Single changes to a nanobody against a fish CARD domain-containing protein

The target is a CARD domain-containing protein from Percomorphaceae, a large group of ray-finned fishes; the sequence shown may be just one domain of it. Residues are numbered straight along each chain as given, not by an antibody scheme.

Target: MSIFLCSFIRLQFIGRVSEPVLNKLLDKLLEKHIINDQEMESVRSQQSKADKAQEVIDTVRRKGSIASSLLIATLCEEDPCLFTELNLR

Starting nanobody: EVQLVESGGGLVQPGGSLRLSCTASGMTGAILSMGWYRQAPGNQRELAATIDFLGMPDYADSVKGRFTISRDKNTVYLQMNSLKPEDTAVYYCHLEETAKGYRSNNYWGQGTQVTVSS

Modelled complex:
Amino acid sequence: MSIFLCSFIRLQFIGRVSEPVLNKLLDKLLEKHIINDQEMESVRSQQSKADKAQEVIDTVRRKGSIASSLLIATLCEEDPCLFTELNLR
Amino acid sequence: EVQLVESGGGLVQPGGSLRLSCTASGMTGAILSMGWYRQAPGNQRELAATIDFLGMPDYADSVKGRFTISRDKNTVYLQMNSLKPEDTAVYYCHLEETAKGYRSNNYWGQGTQVTVSS
């Protein structure tokens, strides 16, 4: 209901990010101790790529600036085209 | 150097409207969030509204339904409707940008006065 009030950028990330990039994000978030194993498993248990992407982006928002900065840097590295199209620069 | 240029403050009657804007320049990283904090005399600075890099807004409970935040690239806007005397404060533009090592830098504007008075 309320997600049509969400930003264009969040919706574009959810719809366009690839599962390989999501997996790299998750690995980096775990490596930097921003998420724990339980949070990692919560994402991996989702049925669709869109649900995984939604949980990843929403978790990053909740975890704060370090997590958000890591997501932006990872997109720049792994999917520069999406990074540019989302205007994250 | 990062610069924040604020505009839109002033004096208005209760029930009136104002639109604040803040343009950021000189960033070397990505914008993580932009928004407005406010400080009334004798009070601590408090969140009024922010919008993050995903375009997701966050509002203080006291302004929900009356204030609307939006961003177009480097400029953030705060539409303030149904203004009340308790909205009287100095409104400070805030910017958070990415920095190396997954860190961030925070910057504040000089503030713009909003006065709601009969």

None of these proteins was made or tested in a lab: the structures are models, and every effect on binding is a prediction.

The first variant carried E96D, in CDR3 of the nanobody. In the starting design, which was the first reference, Glu96 made a hydrogen bond to the target's Ser65. Asp keeps the negative charge but is one carbon shorter.

The variant scored level with the reference in silico, so Glu96 stayed. Asp96 still made the hydrogen bond to Ser65. Nearby, the backbone of the binder's Arg103 picked up a hydrogen bond to target Ser69, while Tyr102 lost its packing on that same serine. The likely reason for the tie is that either acid can serve Ser65.

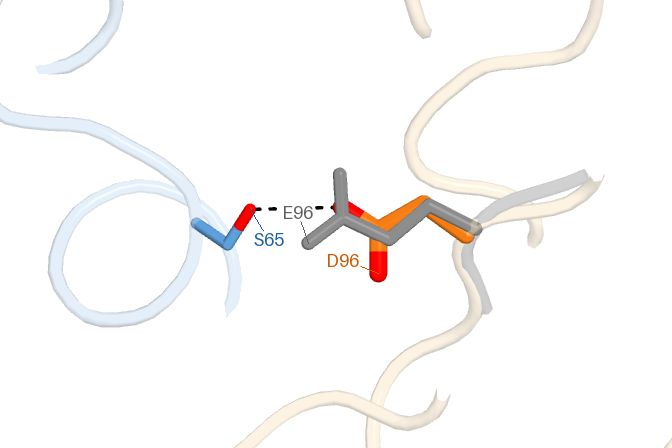
E96D, with the old side chain in gray, the new one in orange and the target's Ser65 in blue. Only one of the repeated predictions is pictured each time, with dashes for its possible hydrogen bonds; some don't hold up in repeat predictions, and the text doesn't count them.

Next came Y102R, also in CDR3. Tyr102 lay against the target's Lys32, Ser69, Leu70 and Ala73, a patch that mixes greasy and polar residues with one positive charge. Arg is long too, but it is charged and has no aromatic ring.

This one underperformed the reference in silico, and Tyr102 was kept. The model could not place the Arg variant reliably, so there are no new contacts to read. A plausible reason is that a positive charge is a poor replacement for an aromatic ring beside Lys32.

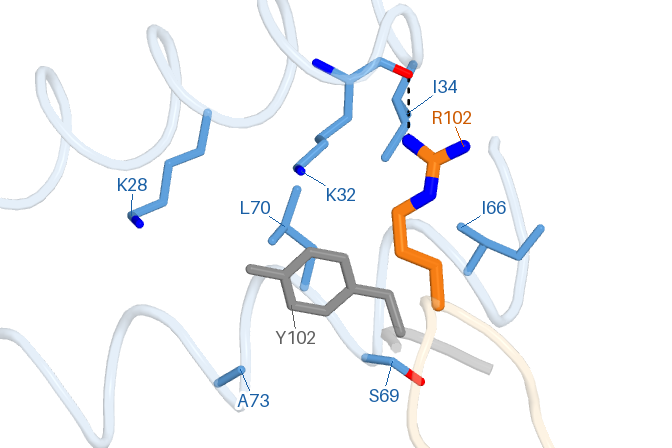
Y102R, drawn with target residues including Lys28, Lys32, Ser69, Leu70 and Ala73.

D52N moved to CDR2. Asp52 formed a salt bridge with the target's Arg61. Asn has nearly the same size and shape, but no charge.

The variant scored far below the reference, which remained unchanged. Its predicted pose was not trustworthy, so the contacts of Asn52 are unknown. Since the change removes little besides the charge, losing the salt bridge with Arg61 is the likely cause.

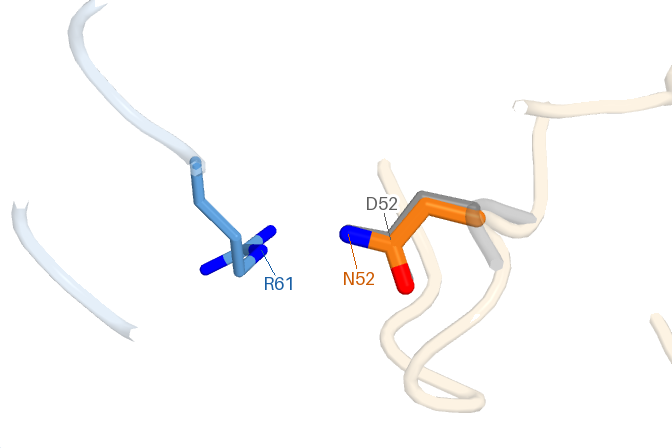
D52N, laid onto the earlier design's pose, with the target's Arg61.

S104T, back in CDR3, added one methyl group to a residue that only grazed the target's Ser65.

In silico the two designs were about equal, and Ser104 stayed. Thr104 did pack against Ser65. Elsewhere, the binder's Leu32 gained contact with target Ser69 and the Arg103 backbone formed a hydrogen bond to it, while Tyr102 let go of it. The methyl group probably added too little contact to matter at the edge of the interface.

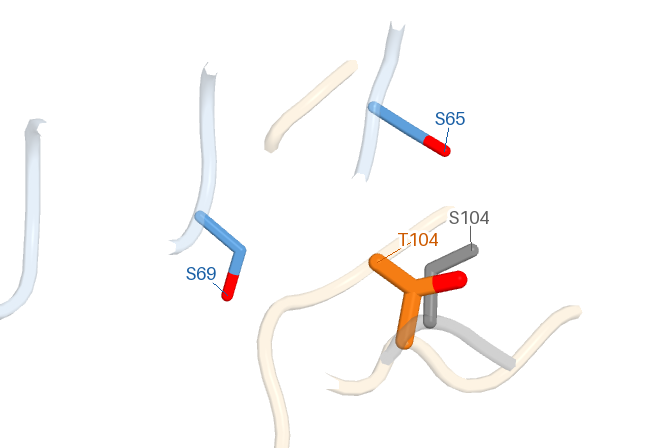
S104T, with the target's Ser65 and Ser69.

M56P changed CDR2 again. Met56 packed its long, flexible side chain on two target arginines, Arg10 and Arg61. Pro is compact and rigid.

The result was far below the reference, so Met56 remained. No dependable pose came out of the prediction. The short Pro side chain probably cannot cover the two arginines as Met does.

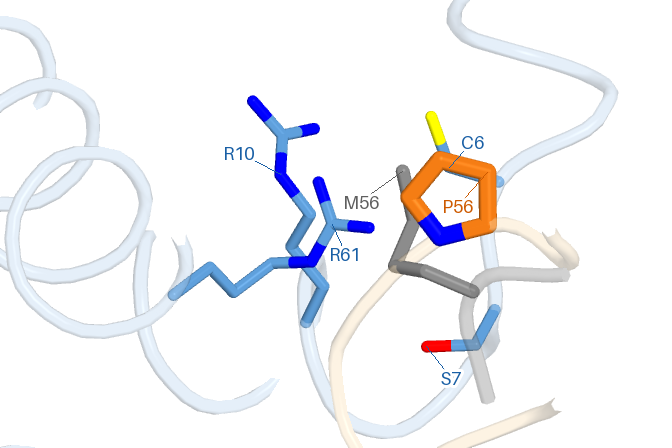
M56P, laid onto the earlier design's pose, with the target's Cys6, Ser7, Arg10 and Arg61.

R103T swapped a long, charged CDR3 residue for a small, neutral one. Arg103 had made only marginal contact with the target's Ser69.

Predicted binding was about the same, and Arg103 was retained. The backbone of Thr103 made a hydrogen bond to Ser69, and the backbone of the binder's Leu54 gained one with the backbone of target Arg10. Tyr102 lost its packing on Ala73. The Arg side chain was doing little at the interface, which probably explains why removing it cost so little.

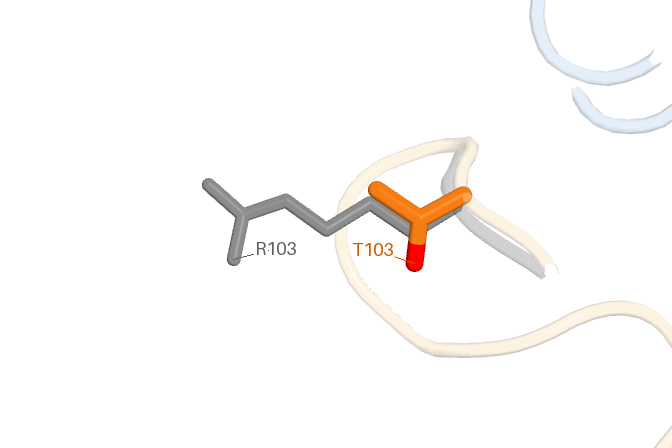
R103T; no target residue lies close enough to be drawn.

D52Q returned to the CDR2 aspartate and its salt bridge with target Arg61. Gln is neutral like Asn, but longer.

It scored far below the reference, and Asp52 stayed in place. Again the model gave no pose worth interpreting. The extra length did not rescue the design, which fits the inference that position 52 needed its negative charge opposite Arg61.

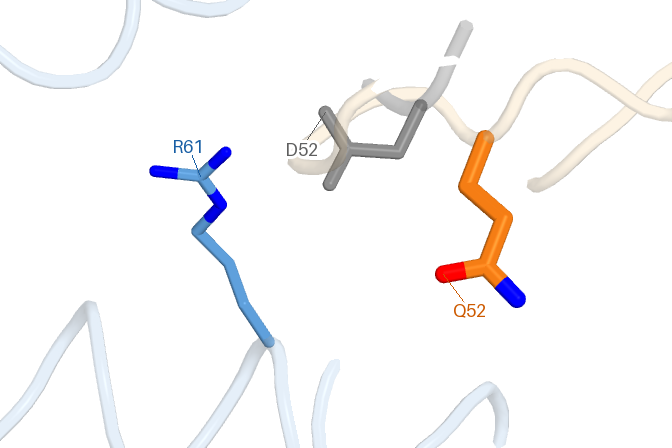
D52Q, with the target's Arg61.

M56Y put a large aromatic residue where Met56 packed on the target's Arg10 and Arg61. Tyr can also form hydrogen bonds through its hydroxyl group.

This variant outperformed the reference in silico and became the new reference. Tyr56 kept the packing on both arginines and added a hydrogen bond to Arg10. Around it, the binder's Leu54 reached target Ile9, the Ile31 backbone made a hydrogen bond to the Leu88 backbone, and Ala30 shifted from Arg89 to Leu88. Tyr102 lost contact with Ser69. A broad aromatic ring suits a pair of arginines, and that is the likeliest source of the gain.

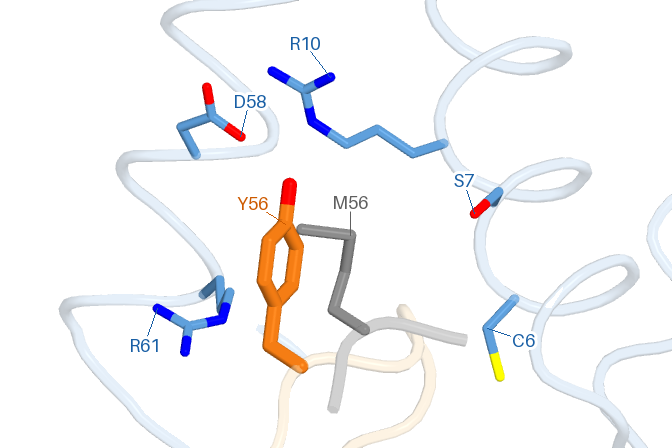
M56Y, with the target's Cys6, Ser7, Arg10, Asp58 and Arg61.

T28Y, in CDR1, tried a similar enlargement at the margin of the interface. Thr28 came near the target's Arg89 without making much of it.

The score was about the same as the reference's, and Thr28 was kept. Tyr28 touched Arg89 just as lightly. The bigger ring apparently found no surface to rest on.

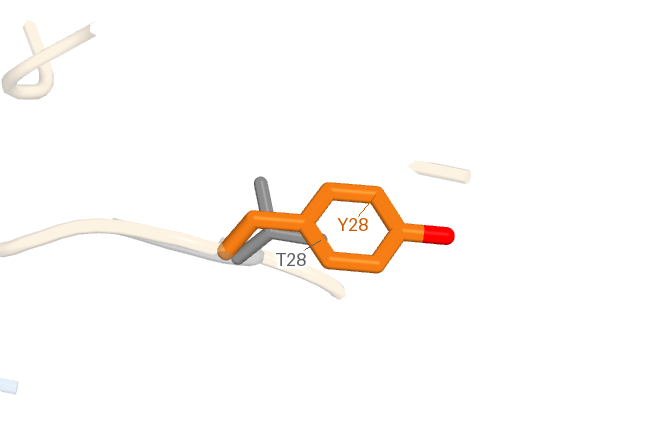
T28Y; no target residue lies close enough to be drawn.

A30S, also in CDR1, concerned a small residue packed on the target's Ile72 and Leu88. Ser is almost the same size as Ala but adds a hydroxyl group.

The variant scored above the reference and replaced it. Ser30 still packed on Ile72, and its side chain made a hydrogen bond to the backbone of Leu88. In exchange, the backbone hydrogen bond between the binder's Ile31 and Leu88 was lost, as was the packing of Asp52 on Arg61. The new side-chain hydrogen bond, gained without added bulk, probably accounts for the improvement.

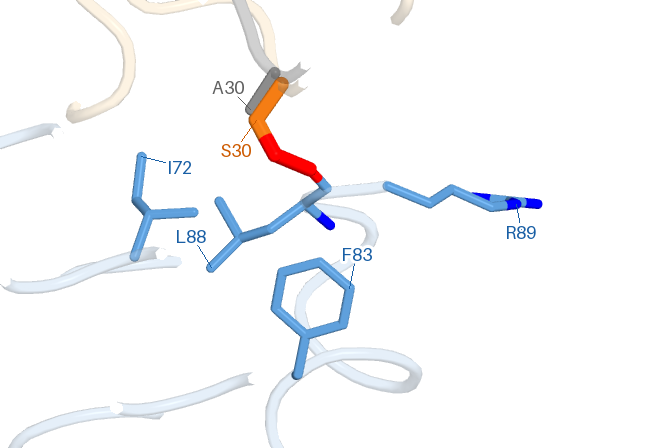
A30S, with the target's Ile72, Phe83, Leu88 and Arg89.

G55M replaced a CDR2 glycine that had no steady contact with the target. Met adds a long, greasy side chain next to Tyr56.

In silico it outperformed the reference, so Met55 was carried forward. Yet Met55 made no steady contact with the target either. The neighboring Tyr56 gained packing on target Ser7 and lost its hydrogen bond to Arg10. These contacts do not explain the gain; an indirect effect on the loop is possible, but unproven.

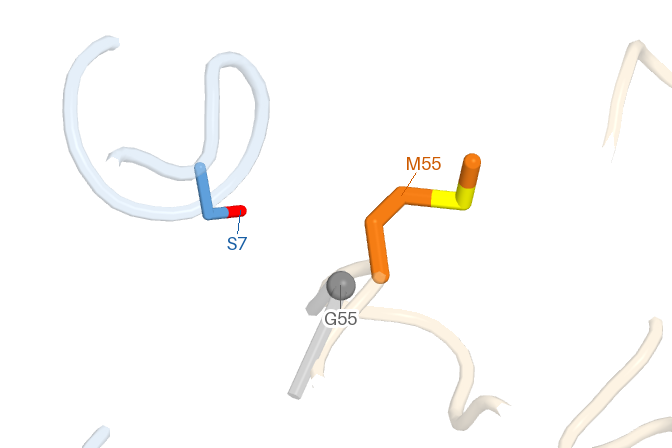
G55M, with the target's Ser7.

S30D revisited CDR1. By now Ser30 packed on the target's Ile72, and its side chain made hydrogen bonds to the backbone of Leu88 and Arg89. Asp is only slightly larger but negatively charged, and Arg89 is close by.

The variant scored far below the reference, and Ser30 stayed. Asp30 did form a salt bridge with Arg89, and it packed on Ile72, Phe83 and Arg89, but the hydrogen bonds to the backbone were gone. One possible reason is that placing a charge against greasy Ile72 and Phe83 costs more than the salt bridge returns.

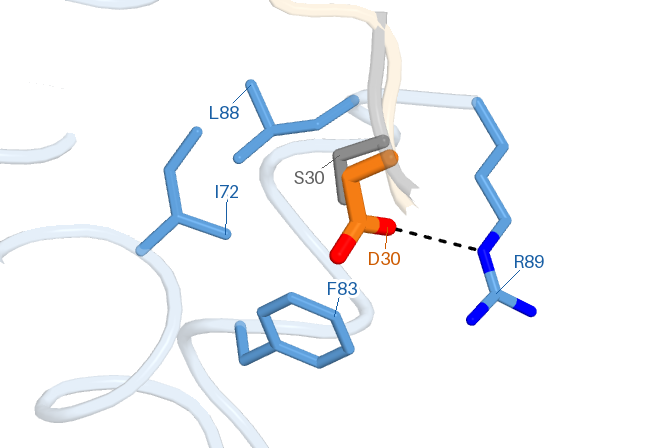
S30D, with the target's Ile72, Phe83, Leu88 and Arg89.

L54Y altered the CDR2 leucine that packed on the target's Ile9, Ile57 and Arg61, while its backbone made a hydrogen bond to Ser7. Tyr is much bulkier and carries a hydroxyl group.

It fell far below the reference in silico, and Leu54 was kept. The modelled pose was too uncertain to show where Tyr54 goes. The ring is probably too large for the space Leu filled.

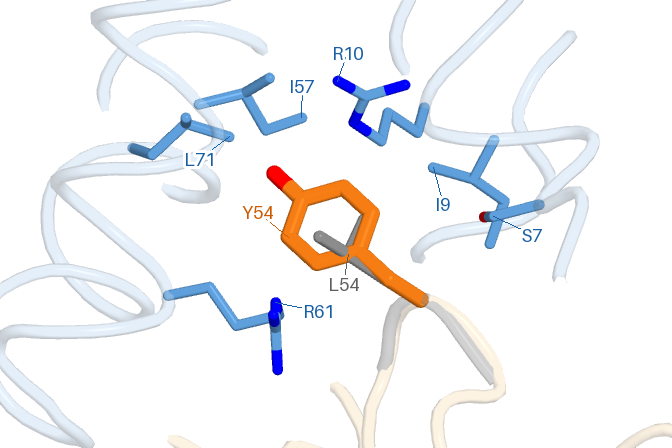
L54Y, laid onto the earlier design's pose, with target residues including Ser7, Ile9, Ile57 and Arg61.

L54S went the other way at the same position, exchanging Leu for a small, polar residue. The contacts at stake were the same: Ile9, Ile57 and Arg61 through the side chain, Ser7 through the backbone.

This variant also scored far below the reference, and Leu54 remained. Once more, no reliable pose was predicted. Ser is probably too short and too polar to replace the greasy contact with the two isoleucines.

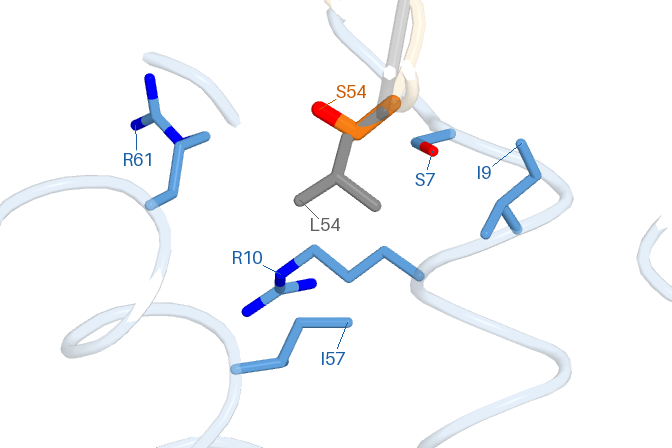
L54S, laid onto the earlier design's pose, with the target's Ser7, Ile9, Arg10, Ile57 and Arg61.

Y56T tested the CDR2 tyrosine brought in earlier. In the reference, Tyr56 packed on the target's Leu5, Ser7, Arg10 and Arg61, and its side chain made a hydrogen bond to the backbone of Leu5. Thr keeps a hydroxyl group but loses the ring.

The variant underperformed the reference, so Tyr56 stayed. Thr56 came only marginally near Cys6 and Arg61. Met55 gained packing on Cys6, but Leu54 lost its backbone hydrogen bond to Ser7. The small side chain probably cannot span the surface that the ring covered.

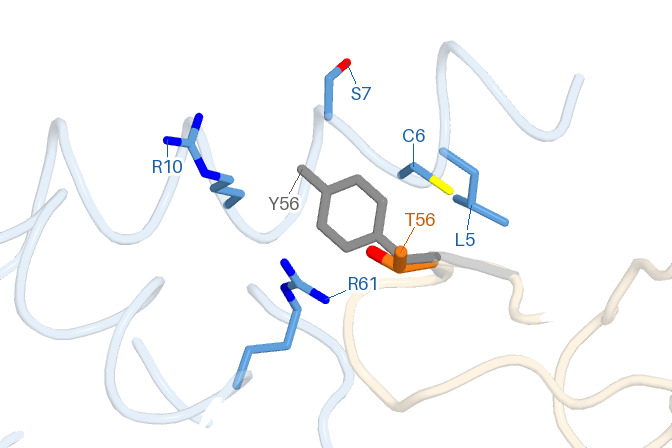
Y56T, with the target's Leu5, Cys6, Ser7, Arg10 and Arg61.

L54E placed a negatively charged side chain where Leu54 packed on Ile9, Ile57 and Arg61. Glu is longer than Leu, and Arg61 might seem a natural partner for it.

The prediction put it far below the reference, which kept Leu54. No trustworthy pose emerged, so whether Glu54 would meet Arg61 is unknown. A charge beside two isoleucines is the likely problem.

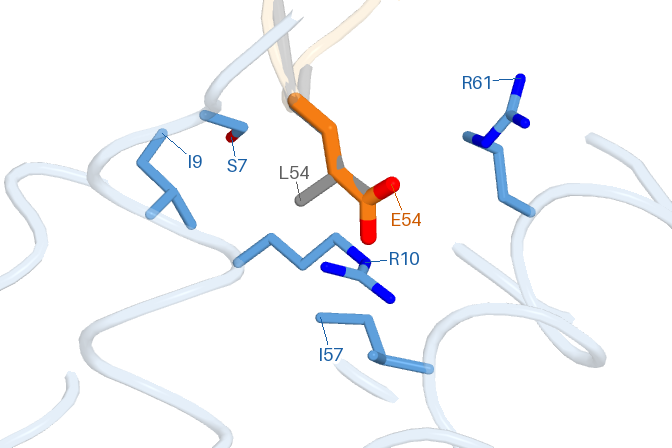
L54E, laid onto the earlier design's pose, with the target's Ser7, Ile9, Arg10, Ile57 and Arg61.

The best design overall carries M56Y + A30S + G55M, and it scores far above the starting nanobody in silico.

Final nanobody: EVQLVESGGGLVQPGGSLRLSCTASGMTGSILSMGWYRQAPGNQRELAATIDFLMYPDYADSVKGRFTISRDKNTVYLQMNSLKPEDTAVYYCHLEETAKGYRSNNYWGQGTQVTVSS

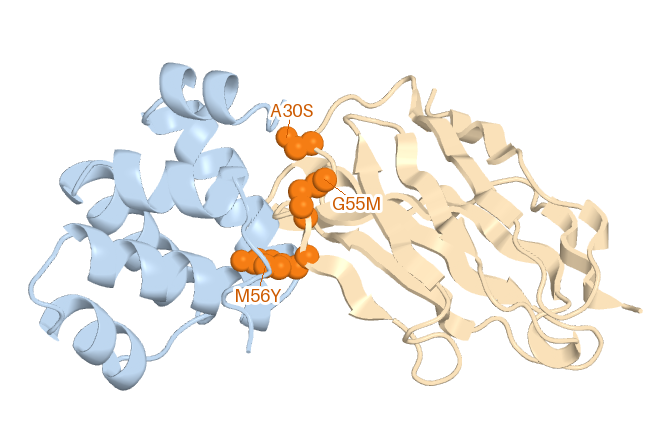
The whole final complex, with the target in pale blue, the nanobody in pale orange and the changed side chains as orange spheres.

What do the predictions favor against this target? In CDR2, position 54 wants a medium-sized, greasy side chain against Ile9 and Ile57: Leu held, while larger Tyr, small Ser and charged Glu all fell far behind. Position 56 wants reach across Arg10 and Arg61. Tyr scored above Met, whereas the compact Pro and Thr did poorly. Position 52 favored a negative charge near Arg61, since neutral Asn and Gln both failed badly. Both were tried in the starting design, however, and that salt bridge is not among the confident contacts of the final model, so the lesson is less certain there. Met outscored Gly at position 55 for reasons the contacts do not reveal.

In CDR1, position 30 favors something small and uncharged that can make hydrogen bonds to the backbone of Leu88 and Arg89. Ser scored above Ala, and Asp failed despite its salt bridge.

In CDR3, Tyr102 belongs beside Lys32, Leu70 and Ala73, and Arg is best avoided there. At position 96, Glu and Asp serve Ser65 equally well. Positions 28, 103 and 104 tolerated the one change tried at each, so they offer room to vary but showed no gain. Leu32, Phe53 and Thr98 also touch the target in the final model, but they were never changed, so their importance is untested.